Side-chain recognition between a minibinder and TsaE

The target was the tRNA threonylcarbamoyladenosine biosynthesis protein TsaE from an unclassified Geomicrobium: MREYEILTNDTEETMRLGEQLGQVAKPGDVYTLDGDLGAGKTHFSKGFGKGLGVQGNINSPTFTIIKEYKGRLPFYHIDAYRLDESDEEDLGLSEFVDGDGVTVIEWPSRLSVPLPENTVHITLQRLGEQERRLQIKTNALHYTSVLEVYE

The starting binder was a 65-residue miniprotein: MTLEEARERAYEIYDEVKAKNPKLPIFEYRGEGDEGELDDFIIKYFGKDAAKLYRLIERLENEER

Predicted complex (target, then binder):
Amino acid sequence: MREYEILTNDTEETMRLGEQLGQVAKPGDVYTLDGDLGAGKTHFSKGFGKGLGVQGNINSPTFTIIKEYKGRLPFYHIDAYRLDESDEEDLGLSEFVDGDGVTVIEWPSRLSVPLPENTVHITLQRLGEQERRLQIKTNALHYTSVLEVYE
Amino acid sequence: MTLEEARERAYEIYDEVKAKNPKLPIFEYRGEGDEGELDDFIIKYFGKDAAKLYRLIERLENEER
Repeated sequence: MREYEILTNDTEETMRLGEQLGQVAKPGDVYTLDGDLGAGKTHFSKGFGKGLGVQGNINSPTFTIIKEYKGRLPFYHIDAYRLDESDEEDLGLSEFVDGDGVTVIEWPSRLSVPLPENTVHITLQRLGEQERRLQIKTNALHYTSVLEVYE
Repeated sequence: MTLEEARERAYEIYDEVKAKNPKLPIFEYRGEGDEGELDDFIIKYFGKDAAKLYRLIERLENEER
């Protein structure tokens, strides 16, 4: 498990990091985004979708729980804040994490379904008005060239 | 209302409705063709104020800097 700490100075840098990771994402990749409201999860997710080539606006799922977008891979954006175990079964959450798309899950601590070993775990912290700290933990080797630039 | 306040309020509304209706269905959004059905879903299960809040959240998130 490699661990990276990345400091971003503004929202554009946070979005750019997401974009760089989305550009190299592979089928079946899963991301978890943990952090308080305002910690940058939405900006990261918008950048990530842009890196996948998603056209149009990417917005927080909120009342929908899940939103699907089309880029060079299917992109599933999930807000697990209020999922319970029954919701996970009804949604078929295991099918998304085992599928051919790329899944980004906000608020992952609520999940009961096991995640792939190569999941990219991101914790975002607010350091200032636009300054953020991203802690990234992953075993996935195809992200190494992107993440090592920030070491 | 800030984006952070709006999102926090949306989670509060979700909690209140889910507590009263534990079998609240999940809407699976698949793209822009679903926006009308999504709006109807939010109104039906969460109310008109929640639908307005959701559109406010979208507008705030789509403002670029």

The site centered on the target's loop from Asn57 to Ile65 and the strand that follows, with Leu37, Asp79 and Arg82 also engaged. The binder met it with three helices and a connecting loop. Nothing here was measured; every structure and outcome was predicted. Substitutions were made in the binder, each round starting from the baseline, the best design so far.

1. Tyr29 to Trp altered a loop residue that lay against target Lys67 and made backbone hydrogen bonds with Ile66 and Glu68. The substitution made little difference to predicted binding and was not kept. The indole added target Thr64 and Tyr69, but the unchanged backbone pairing may have mattered more.

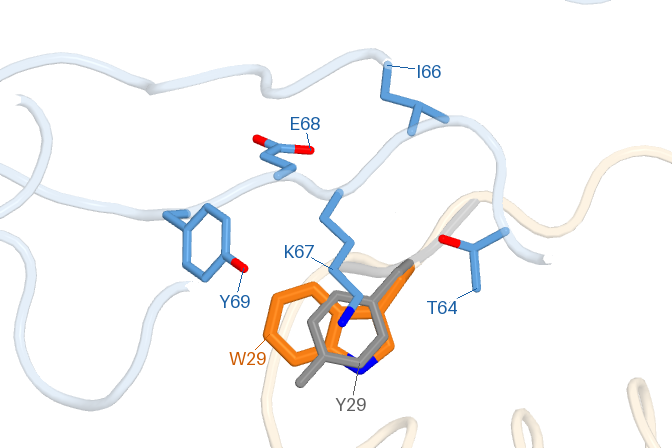
Tyr29 to Trp beside target Ile66, Lys67, Glu68 and Tyr69, with the old side chain gray, the new one orange and the target's residues blue. Here and below, any dashes link polar atoms that lie close in one sampled model; the text follows the consensus of the predictions, so the two can differ.

2. Ala10 to Asp placed a charge where the first helix touched target Phe63. Under this substitution, computed affinity hardly moved. Asp10 formed a salt bridge with target Arg82, but the binder shifted and its Arg7 lost target Thr42 and Glu106, so gains and losses probably cancelled.

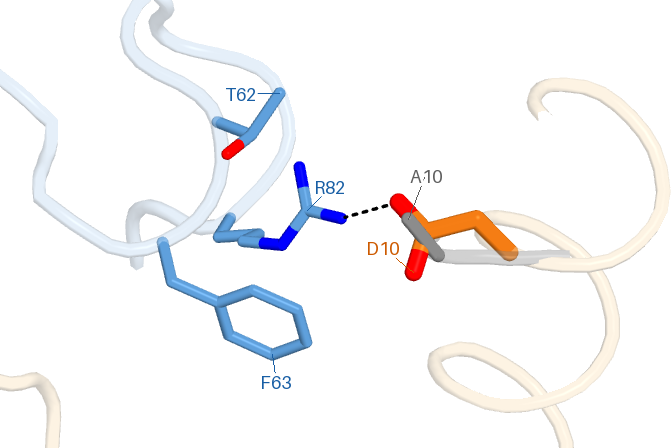
Ala10 to Asp near target Phe63 and Arg82.

3. Tyr29 to Glu came with Leu38 to Met, in the second helix; the old residues rested on target Lys67 and Thr64, respectively. Carrying both, the binder was predicted to be weaker than the baseline. Glu29 kept the backbone pairing and formed a salt bridge with Lys67, while Met38 only grazed Thr64. Looser packing may have outweighed the new charge pair, though neither substitution was isolated.

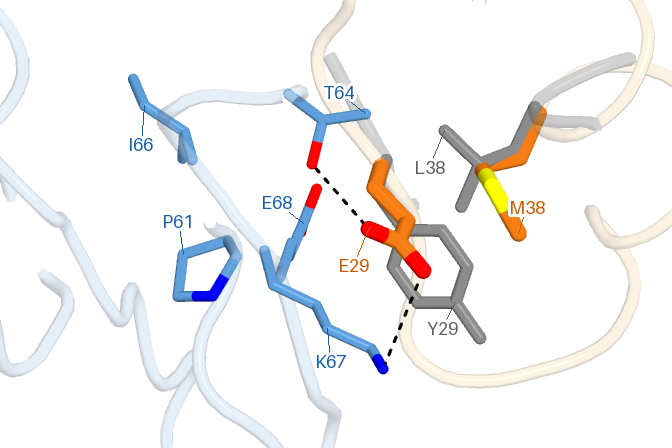
Tyr29 to Glu and Leu38 to Met near target Thr64 and Lys67.

4. Asn62 to Thr shortened a third-helix residue that touched target Asn57 and hydrogen-bonded to Asn59. Modelled association was disfavored relative to the baseline. Threonine scarcely reached Asn57, and both it and binder Glu61 lacked the former bonds to Asn59, suggesting that this polar patch needed the amide.

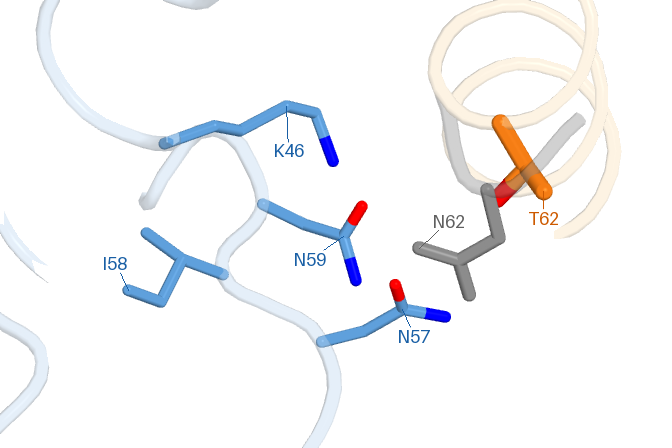
Asn62 to Thr beside target Asn57 and Asn59.

5. Phe46 to Leu removed a second-helix ring that pressed against target Phe63. This tended to worsen predicted binding. Leucine still reached Phe63, but binder Ile13 no longer did, and binder Glu58 lost its salt bridge to target Lys67. The cost may have come from these disturbed neighbors.

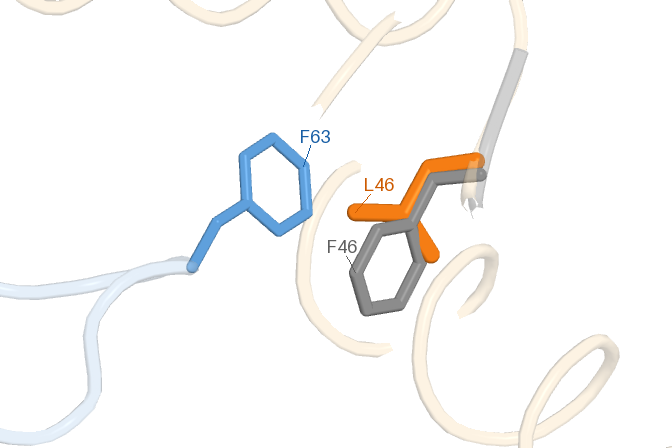
Phe46 to Leu against target Phe63.

6. Tyr14 to Trp was paired with Ile26 to Gly. The tyrosine had contacted target Phe63, Ile65 and Arg82, and the isoleucine target Ile65, Asp87 and Leu91. The pair hurt predicted binding. Trp14 exchanged Phe63 for target Thr62, and Gly26 made almost no contact; the loss could not be assigned to either alone.

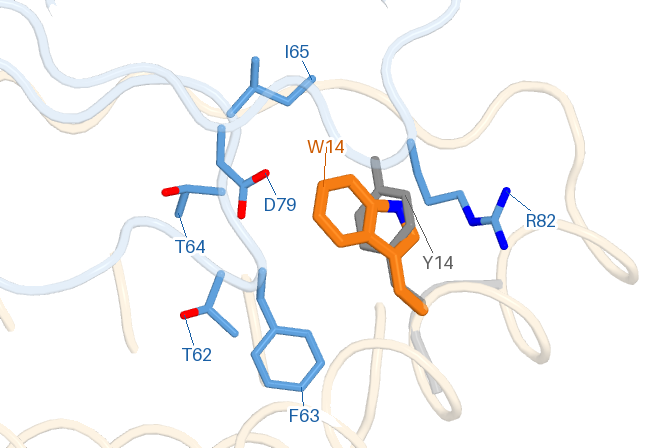
Tyr14 to Trp among target Thr62, Phe63, Ile65 and Arg82.

7. Tyr11 to Ala accompanied Ile13 to Glu in the first helix. Tyr11 had hydrogen-bonded to target Asp79 and Trp107 and leaned on Tyr81, while Ile13 touched target Phe63. Computed affinity moved downward. Both new residues made only marginal contact. Losing the tyrosine's bonds and putting a charge near an aromatic ring were both plausible causes.

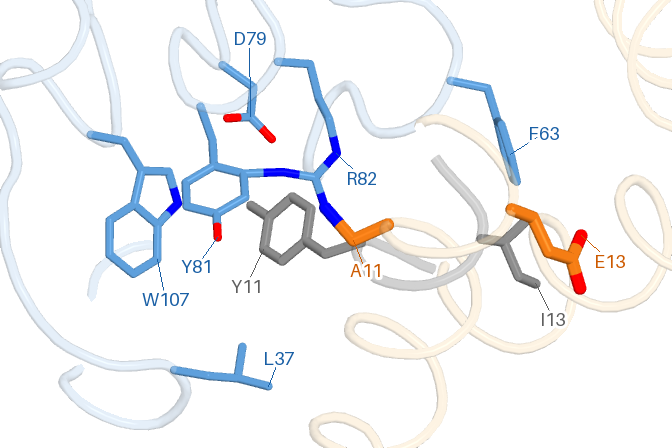
Tyr11 to Ala and Ile13 to Glu near target Phe63, Asp79, Tyr81 and Trp107.

8. Glu28 to Ile and Glu64 to Met replaced two acidic loop residues, the first lying on target Ile66 and Leu91, the second without a stable partner. Carrying both, the binder was predicted to be stronger, and it became the baseline. Ile28 offered the same nonpolar pair a hydrocarbon in place of a carboxylate, and Met64 reached target Thr42 and His43. Either could have supplied the gain.

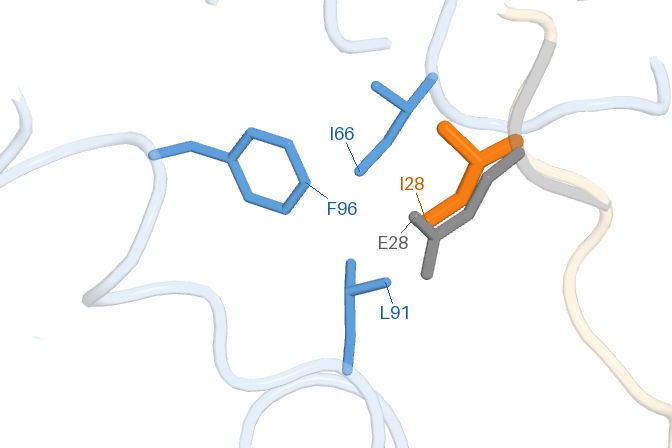
Glu28 to Ile beside target Ile66, Leu91 and Phe96.

9. Phe46 to Ile again removed the ring adjoining target Phe63. Modelled association was on par with the baseline, which stood. Isoleucine held that contact, although binder Ile13 lost it. A ring was apparently not essential, but the contacts did not explain why isoleucine was tolerated when leucine, on the earlier baseline, was not.

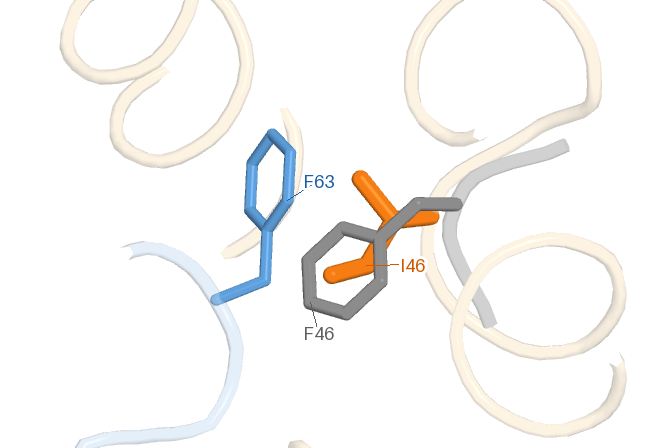
Phe46 to Ile against target Phe63.

10. Phe27 to Leu and Asn62 to Val changed a loop contact with target Thr64 and the amide bonded to target Asn59. Together they greatly worsened predicted binding. Leu27 still met Thr64, but valine could not supply the hydrogen bond, and binder Glu61 also lost its bond to Asn59. This echoed round 4, although Leu27 may have contributed.

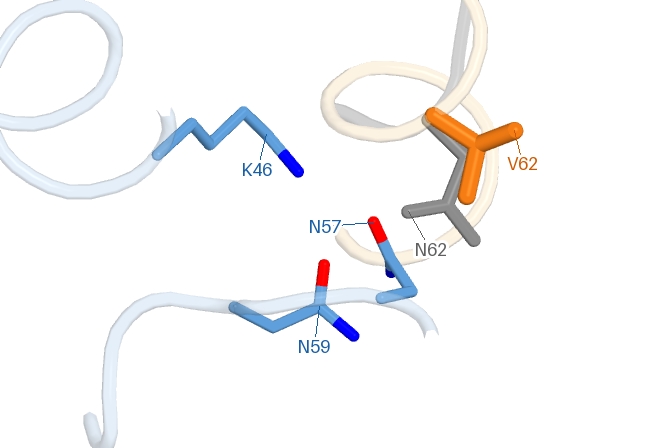
Asn62 to Val near target Lys46, Asn57 and Asn59.

11. Glu8 to Asn came with Glu61 to Arg. Glu8 only brushed target Leu37, whereas Glu61, in the third helix, touched target Thr42 and hydrogen-bonded to Asn59 and Ser60. The pair hurt predicted binding severely. Asn8 remained peripheral, and of those bonds Arg61 kept only the one to the Ser60 backbone. A long cation near target Lys46 was the likelier cause, but was not tested alone.

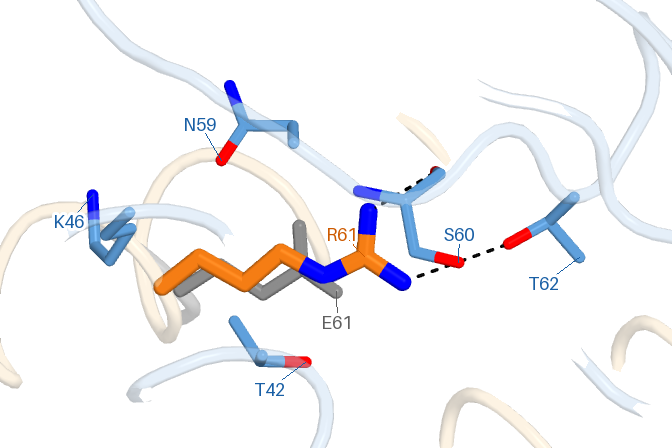
Glu61 to Arg among target Thr42, Lys46, Asn59 and Ser60.

12. Ile28 to Met lengthened the side chain on target Ile66 and Leu91. Computed affinity stayed about level, and isoleucine was retained. Methionine kept Ile66 and traded Leu91 for target Tyr76 and Phe96, suggesting that this hydrophobic patch accepted more than one shape.

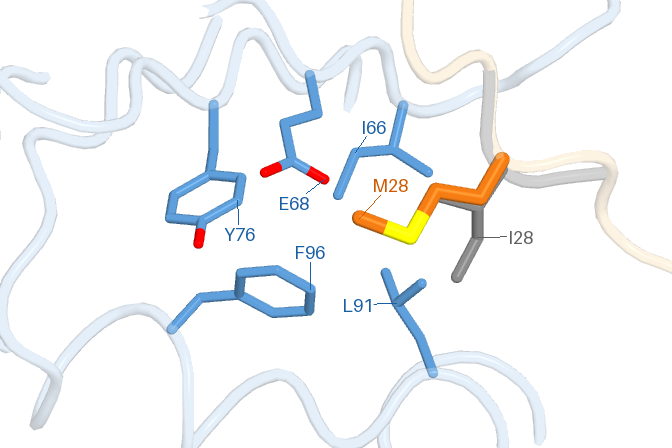
Ile28 to Met among target Ile66, Tyr76, Leu91 and Phe96.

13. Ile26 to Gln put an amide where the loop touched target Ile65, Asp87 and Leu91. The binder was predicted to be little different from the baseline, which stood. Glutamine gave up Ile65 but hydrogen-bonded to Asp87, so the position seemed not to require a hydrophobe.

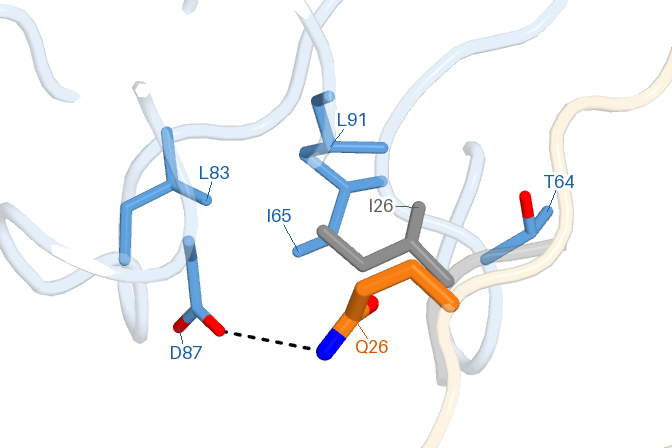
Ile26 to Gln near target Ile65, Asp87 and Leu91.

14. Ile28 to Pro was combined with Arg65 to Glu. Ile28 had covered target Ile66 and Leu91, and the terminal Arg65 had backbone hydrogen bonds with target Thr11 and His43. Modelled association was disfavored. Pro28 found no lasting contact, binder Tyr29 lost its backbone bond to Ile66, and Glu65 merely skimmed target Met15. Proline probably distorted the paired segment, though both substitutions removed contacts.

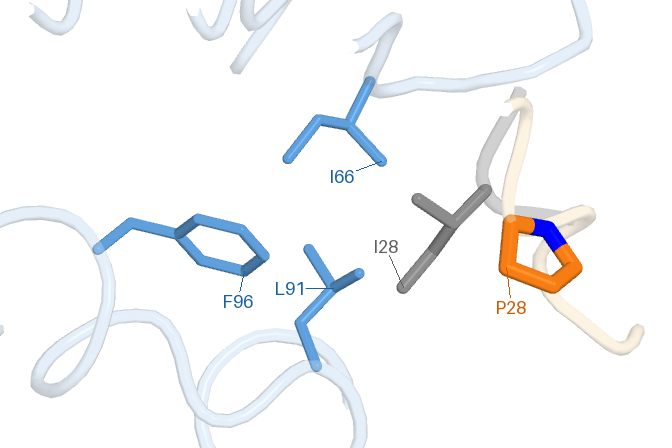
Ile28 to Pro near target Ile66, Leu91 and Phe96.

15. Leu38 to Phe enlarged a residue resting on target Thr64. This tended to worsen predicted binding. The ring added target Phe63, but binder Phe27 lost Thr64, perhaps through crowding. As with methionine in round 3, the replacement seemed to fit less well than leucine.

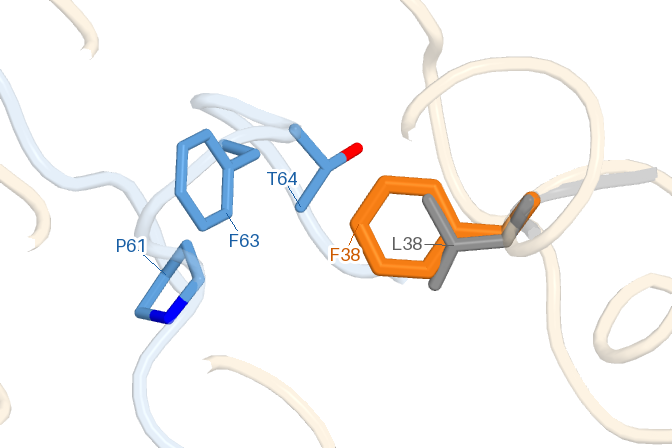
Leu38 to Phe beside target Phe63 and Thr64.

16. Glu61 to Gln neutralized the residue contacting target Thr42, Asn59 and Ser60. The substitution helped predicted binding and entered the baseline. Gln61 kept the bond to the Ser60 backbone and gained a backbone hydrogen bond with target Lys46, while binder Glu58 and Asn62 formed new bonds to target Asn59 and Asn57, respectively. Taken with round 11, this suggested that a neutral amide suited the spot better than either charge.

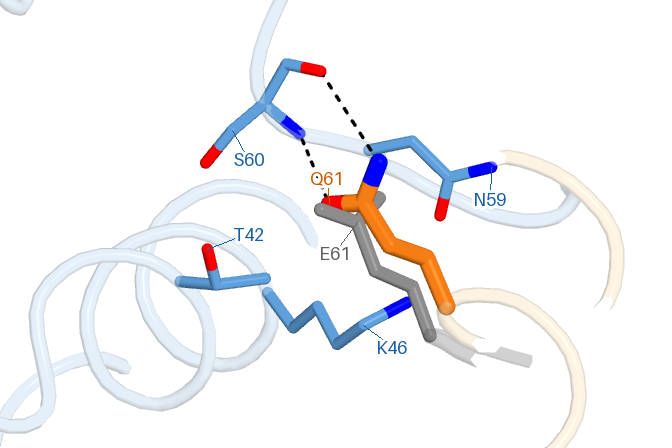
Glu61 to Gln among target Thr42, Lys46, Asn59 and Ser60.

17. Ile26 to Gly and Tyr29 to Trp were tried together. Ile26 had touched target Ile65, Asp87 and Leu91, and the ring of Tyr29 target Thr64 and Lys67. Computed affinity moved upward, and both joined the baseline. Gly26 made little contact, Trp29 lay on target Lys67 and Tyr69 with its backbone pairing intact, and binder Phe27 and Ile28 picked up target Thr64 and Phe96, respectively. Glycine may have let the loop settle; since Trp29 alone was neutral on the starting design, the gain probably depended on context.

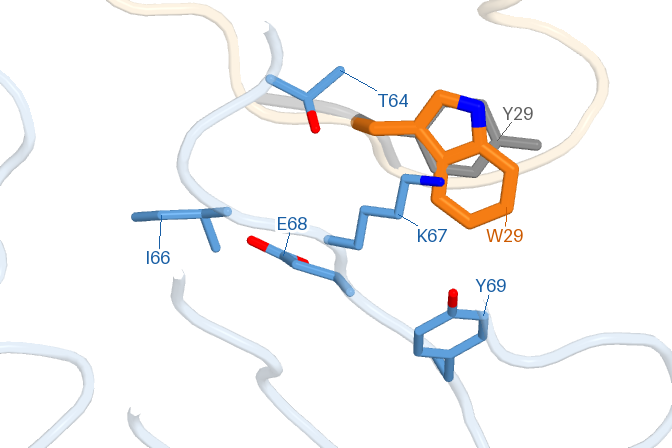
Tyr29 to Trp beside target Thr64, Lys67 and Tyr69.

18. Phe27 to Glu exchanged the ring on target Thr64 for a carboxylate. Carrying it, the binder was predicted to be far weaker. Glu27 hardly touched the target, and binder Tyr14 and Trp29 lost target Ile65 and Tyr69, respectively. The ring may have braced the loop, since its contact with Thr64 had lapsed without apparent harm in round 16.

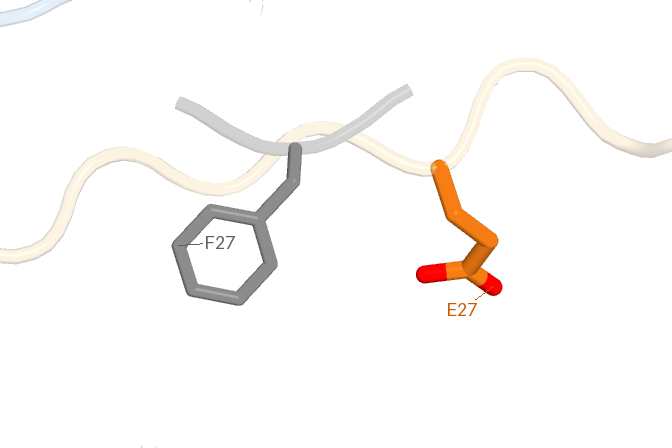
Phe27 to Glu, with the old binder superimposed on the new pose.

19. Met64 to Phe stiffened the side chain lying across target Thr42, His43 and Lys46. Modelled association was disfavored relative to the baseline. The ring met the same residues, but binder Arg7 lost its bond to Thr42 and binder Tyr14 slipped off target Ile65. Flexible methionine probably fitted this helix surface with less disturbance.

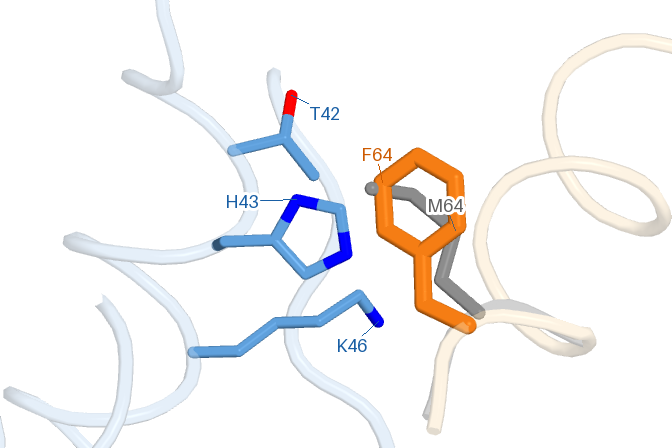
Met64 to Phe against target Thr42, His43 and Lys46.

The best design came from round 17 and carried Gly26, Ile28, Trp29, Gln61 and Met64. It was predicted to bind far better than the start, with a confidently modelled interface: MTLEEARERAYEIYDEVKAKNPKLPGFIWRGEGDEGELDDFIIKYFGKDAAKLYRLIERLQNEMR

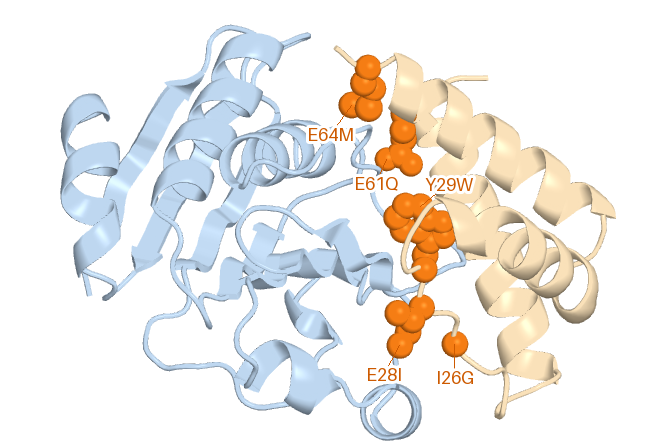
The final complex, with the target pale blue, the binder pale orange and the side chains that differ from the start as orange spheres.

The predictions favored a nonpolar enclosure for target Phe63, formed by binder Ala10, Ile42, Phe46, Ala50 and Tyr54, with Leu38 on target Thr64. In the binder's loop, they favored phenylalanine at 27, isoleucine or methionine at 28 facing target Ile66, and an aromatic residue at 29 whose backbone paired with the target strand. Position 26 needed no large side chain.

On the polar side, the favored design kept binder Tyr11 bonded to target Asp79 and Trp107, and salt bridges from binder Arg7, Asp15 and Lys18 to target Glu106, Arg82 and Asp87, respectively. Neutral amides at binder positions 61 and 62 suited the target's Asn57 to Ser60 stretch, and methionine at 64 suited the helix bearing Thr42 and His43.

The predictions argued against an acid at binder position 27, bulky rings at 38 and 64, and short branched residues at 62. Proline at 28, arginine at 61 and alanine at 11 were also suspect, though each was seen only in a pair. An added contact or salt bridge was no assurance of a predicted gain when neighboring contacts gave way.